A helical tryptophan sits in the site studied here, on a DUF4177 domain-containing protein from Streptomycetaceae. Every structure and binding outcome below is computed, and none is measured.

The target, possibly one domain of the full protein: MTWEQDHAVYRVYFWDTASNQSHEYQVSEADVDEVLDWTRREAESQGWTYTVYAQVSDEGRPGLVRLCGVMGDPFAA

The starting antibody Fv: VH: QVQLVQSGAEVKKPGSSVKVSCKASGGSFSKYLYSWVRQAPGQGLEYLGWIIPKLGIIKYNEKFKGRVTITADKSTSTAYMELSSLRSEDTAVYYCARDAYPAYDYPDALAYWGQGTMVTVSS VL: DVVMTQSPLSLPVTLGQPASISCRSSQSLLNGKGDNQLYWFQQRPGQSPRRLIYKASNRDSGVPDRFSGSGSGTDFTLKISRVEAEDVGVYYCMQDKHEPYTFGQGTKLEIK

Binder residues are marked heavy or light and numbered sequentially along each chain, not by an antibody scheme. At the start, heavy CDR-H2 lies against target Y25, V27 and W38, the tryptophan. CDR-H3 follows the helix from W38 to S45, light CDR-L1 meets its end around Q46, and CDR-L3 reaches target D16, S19, Q21 and Y25. Each step edits the incumbent, the best design so far.

## Step 1: light K33 and H98

Due to light K33→N and H98→R, the predicted interaction is undermined. Light K33 lies along target E44 to G47, whereas the shorter asparagine only grazes E44. Light R98 loses the histidine's hydrogen bond to target Q21, and neighbouring bonds to S19 and Y25 disappear too. Either edit could be responsible, and both are dropped.

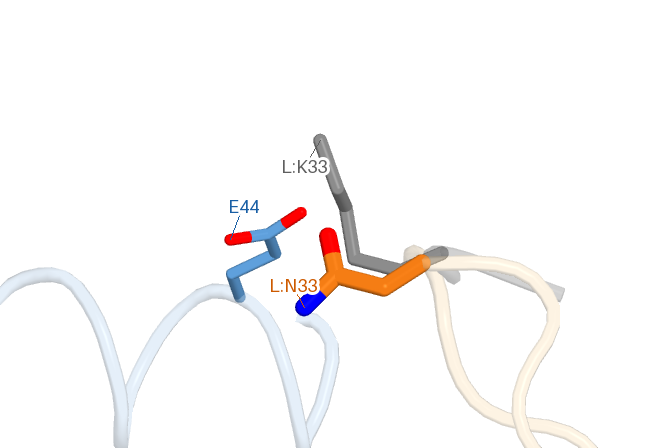
Light K33→N near target E44, with the old binder laid onto the new pose, the old side chain gray, the new one orange and the target blue. Each close-up shows one of several predicted models, with close polar atoms joined by dashes; the discussion ignores those that don't recur across predictions.

## Step 2: heavy L55, light K33 and Q37

With heavy L55→F, light K33→L and light Q37→T, predicted binding appears greatly diminished. No reliable pose emerges, so the new contacts are unknown. Heavy L55 normally fits against target E34 and W38, where a ring may be too bulky, but the light edits also alter contacting residues. The starting design stays.

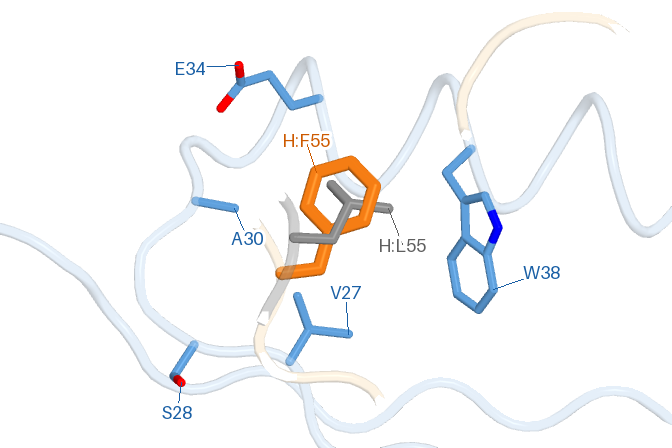
Heavy L55→F among target V27, S28, A30, E34 and W38.

## Step 3: heavy Y104 and P107

The predicted outcome of heavy Y104→M and P107→R is improved engagement of the target. Flexible methionine keeps the tyrosine's packing on target W38 and backbone hydrogen bond to R41, and also reaches E34. Arginine trades proline's contact with target S45 for a salt bridge to E42. Heavy L55 meanwhile leaves target E34 and gains a backbone bond with S28. Better fit and charge pairing may both contribute, and both edits are carried forward.

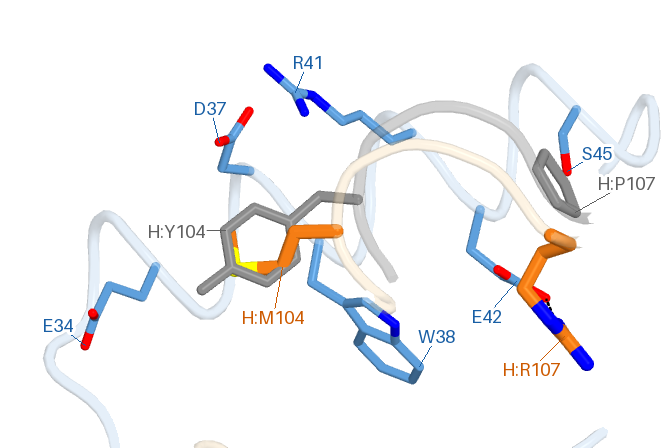
Heavy Y104→M and P107→R beside target E34, W38, R41, E42 and S45.

## Step 4: heavy I52 and G56

Heavy I52→D and G56→P severely undermine the modelled interaction. The original residues only brush the target, heavy I52 at W38 and heavy G56 at Q26, S28 and E29, and the variant cannot be placed confidently. Proline may distort the loop, or aspartate may bring charge into a nonpolar spot. Neither is kept.

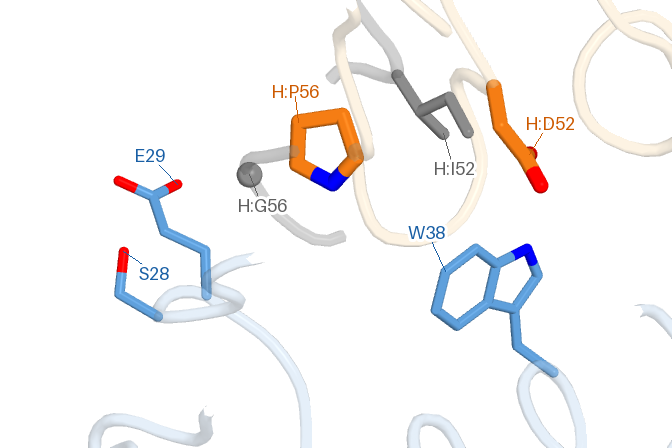
Heavy G56→P and I52→D near target S28, E29 and W38.

## Step 5: heavy K54 and light Q37

In the presence of heavy K54→S and light Q37→R, predicted binding appears essentially unaffected. Serine gives up a salt bridge to target E34, and arginine gives up a hydrogen bond to target Q46, which light N31 now supplies. The salt bridge may be worth little, as is common where water competes for charges. The incumbent stands.

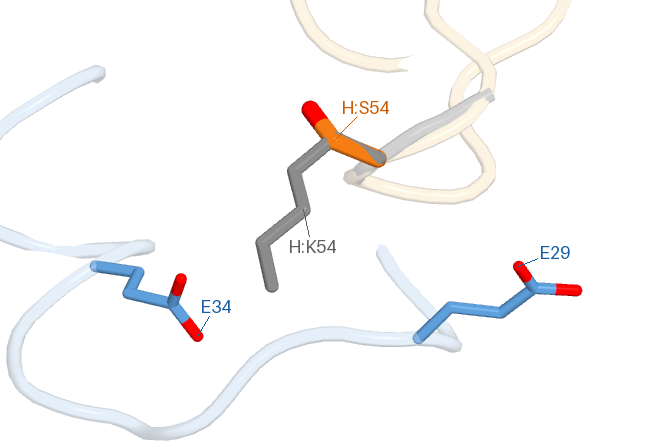
Heavy K54→S near target E29 and E34.

## Step 6: heavy I57 and M104

The computed outcome of heavy I57→Y and M104→E is a large loss of engagement. Heavy I57 nestles among target Y25, V27 and W38, and heavy M104 lies on E34 and W38. With no trustworthy new pose, one can only infer that tyrosine crowds its niche or that target E34 repels glutamate. Both edits are discarded.

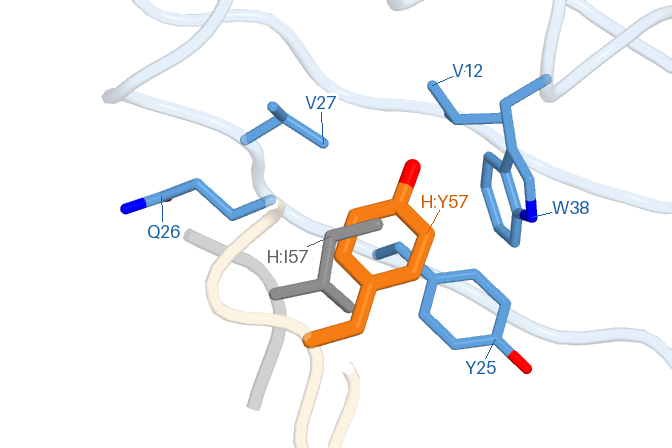
Heavy I57→Y among target V12, Y25, Q26, V27 and W38.

## Step 7: heavy L55 and light G32

Due to heavy L55→Y and light G32→S, the predicted interaction is badly undermined. Both original residues bond backbone to backbone with the target, heavy L55 with S28 and E29, and light G32 with Q46. Such bonds need a close approach that larger side chains might prevent, though there is no dependable pose to check. The incumbent remains.

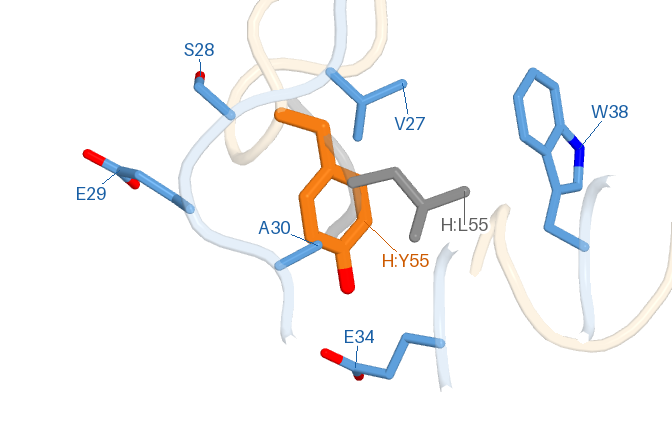
Heavy L55→Y beside target V27 to A30, E34 and W38.

## Step 8: heavy K54 and A103, light H98

With heavy K54→S, heavy A103→V and light H98→T, modelled binding appears enhanced. Valine rests against target W38, which alanine hardly reaches. Threonine preserves the hydrogen bond to target Q21, while serine again forgoes the E34 salt bridge. Fuller nonpolar cover of the tryptophan is a plausible reason, although no edit is isolated. All three enter the incumbent.

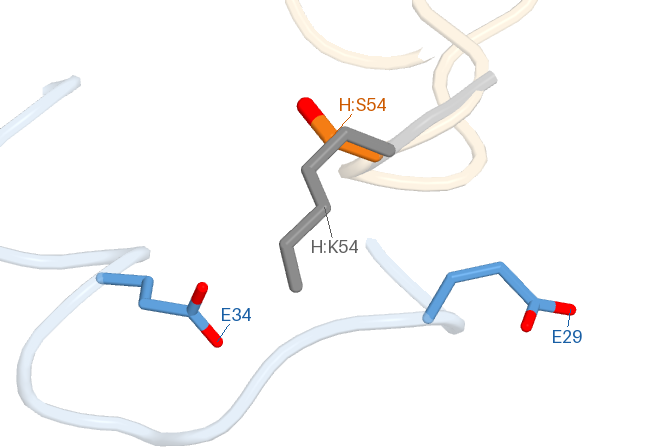
Heavy K54→S with target E29 and E34.

## Step 9: heavy I57, V103 and M104

The predicted outcome of heavy I57→V, V103→L and M104→F is a loss. Heavy V57 keeps the same partners, but heavy L103 only skims target W38, so a longer side chain need not pack better. Heavy F104 shifts its packing from target E34 to R41, and light Q37 loses its bond to target Q46. The edits are set aside.

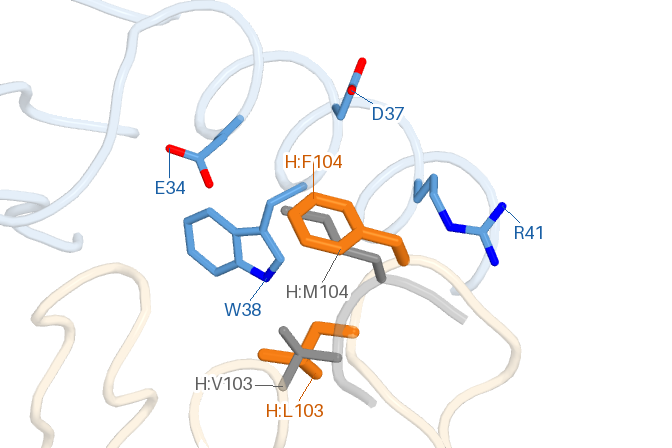
Heavy M104→F and V103→L against target E34, D37, W38 and R41.

## Step 10: heavy D105, light Q27 and K33

Heavy D105→Y, light Q27→N and light K33→G leave the computed interaction largely undisturbed. Heavy 105 grazes target R41 either way. Asparagine loses a hydrogen bond to target Q21, glycine sheds the packing along E44 to G47, and nearby bonds to target S45 and D16 lapse. The contacts do not explain why this costs so little. The incumbent is retained.

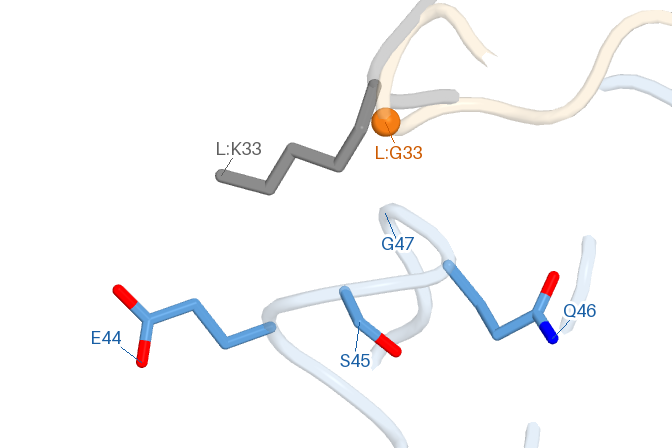
Light K33→G beside target E44, S45, Q46 and G47.

## Step 11: heavy S54 and light Q37

In the presence of heavy S54→K and light Q37→R, predicted binding appears about the same. Lysine restores the salt bridge to target E34, and arginine again loses the hydrogen bond to Q46. Together with step 5, this suggests that lysine and serine serve about equally at heavy 54. Nothing is carried forward.

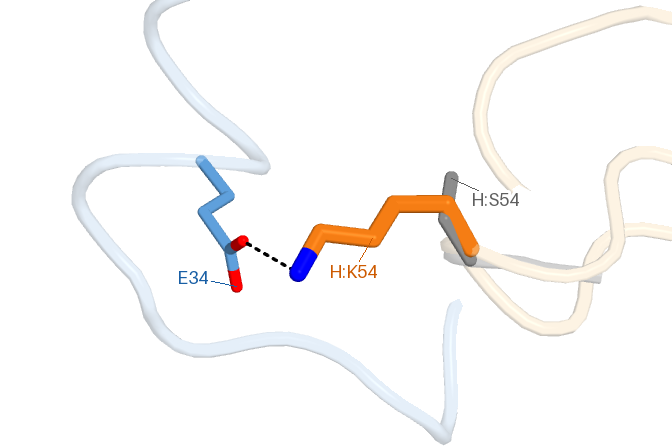
Heavy S54→K next to target E34.

## Step 12: heavy M104 and light K33

The outcome of heavy M104→Y and light K33→L is a loss in modelled engagement. Tyrosine keeps the backbone bond to target R41 but not methionine's packing on E34, D37 and W38, although heavy I52 and L55 partly fill in. Leucine retains only target S45 and G47. Since light K33→G is tolerated in step 10, losing methionine is the likelier cause, but this is unproven. The incumbent holds.

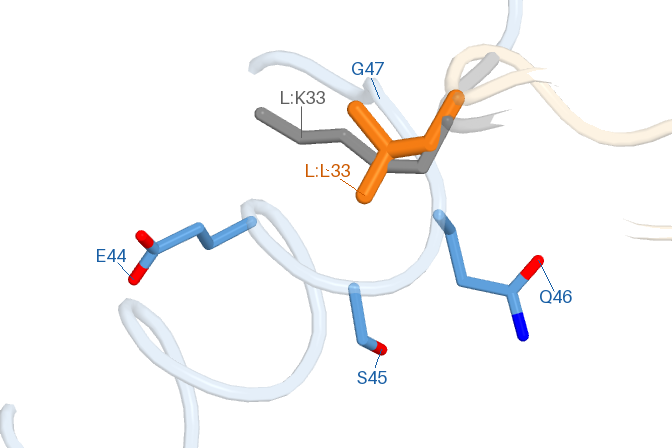
Light K33→L along target E44 to G47.

## Step 13: heavy V103, light D35 and E99

Due to heavy V103→P, light D35→N and light E99→P, the predicted interaction is strongly undermined. Heavy P103 hardly meets target W38, and light P99 exchanges a hydrogen bond and packing with target Y25 for contact with H23. Light 35 has no stable partner in either form. CDR-H2 also loses contacts with target E24, V27 and E29, so the prolines may shift the wider fit. All three are dropped.

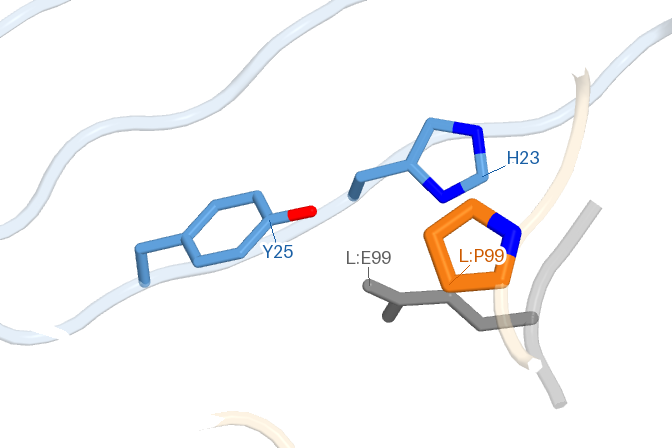
Light E99→P near target H23 and Y25.

## Step 14: light Q37 and K97

With light Q37→R and K97→S, computed binding appears enhanced. Serine gives up lysine's salt bridge to target D16 and hydrogen bond to S19, gaining a backbone bond to Q21. Light R37 only brushes target Q46, while light K33 gains a backbone bond there and contacts with S45 recede. Light Q37→R accompanies no gain in steps 5 and 11, which hints at serine or the combination. Both edits are kept.

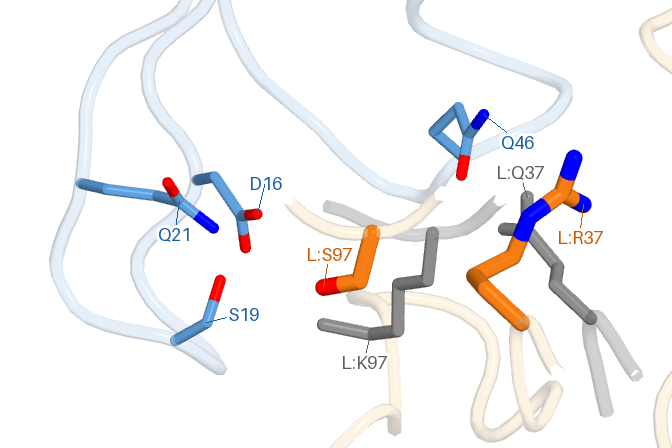
Light K97→S and Q37→R with target D16, S19, Q21 and Q46.

## Step 15: heavy I57 and Y106, light R37

The predicted outcome of heavy I57→L, heavy Y106→W and light R37→T is weaker engagement. Leucine keeps isoleucine's partners, tryptophan loses faint contact with target R41 and S45, and threonine still grazes Q46. Heavy L55, however, loses its backbone bonds with target S28 and E29, perhaps because different branching at heavy 57 nudges the loop. The edits are not adopted.

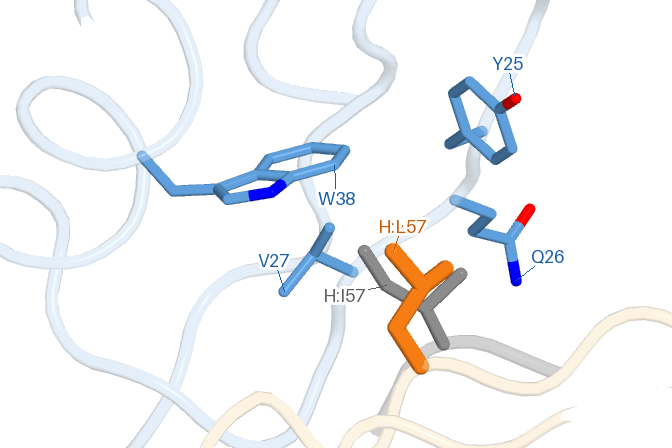
Heavy I57→L among target Y25, Q26, V27 and W38.

## The resulting design

The best design is the incumbent from step 14, predicted to bind far better than the start. It carries heavy K54→S, A103→V, Y104→M and P107→R, with light Q37→R, K97→S and H98→T.

Its sequence: VH: QVQLVQSGAEVKKPGSSVKVSCKASGGSFSKYLYSWVRQAPGQGLEYLGWIIPSLGIIKYNEKFKGRVTITADKSTSTAYMELSSLRSEDTAVYYCARDAYPVMDYRDALAYWGQGTMVTVSS VL: DVVMTQSPLSLPVTLGQPASISCRSSQSLLNGKGDNRLYWFQQRPGQSPRRLIYKASNRDSGVPDRFSGSGSGTDFTLKISRVEAEDVGVYYCMQDSTEPYTFGQGTKLEIK

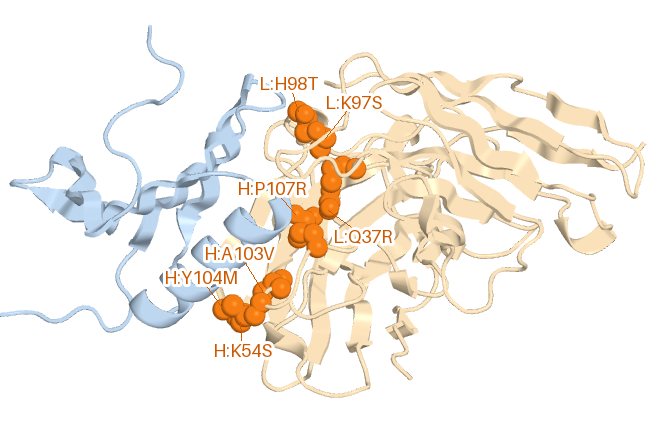
The whole final complex, with the target pale blue, the binder pale orange and side chains that differ from the start as orange spheres.

The final interface is confidently modelled, but edits always come in groups, so preferences at single positions are inferences. The predictions favor medium-sized nonpolar side chains around target W38 and neighbouring V27 and Y25: leucine at heavy 55, isoleucine at 57, valine at 103 and methionine at 104, with heavy W50 resting on target Y25.

Around this core they favor arginine at heavy 107 facing target E42, small polar residues at light 97 and 98 beside target Q21, and light E99 bonding to target Y25. Backbone bonds secure the edges, from heavy L55 to target S28 and E29 and from light G32 and K33 to target Q46. Salt bridges to target E34 and D16 appear dispensable.

The predictions disfavor designs with aromatic rings at heavy 55, 57 or 104, acidic residues at heavy 52 or 104, or prolines at heavy 56, heavy 103 or light 99. What they favor overall is a snug aliphatic cover for the tryptophan, on loops that keep their backbone bonds to the target.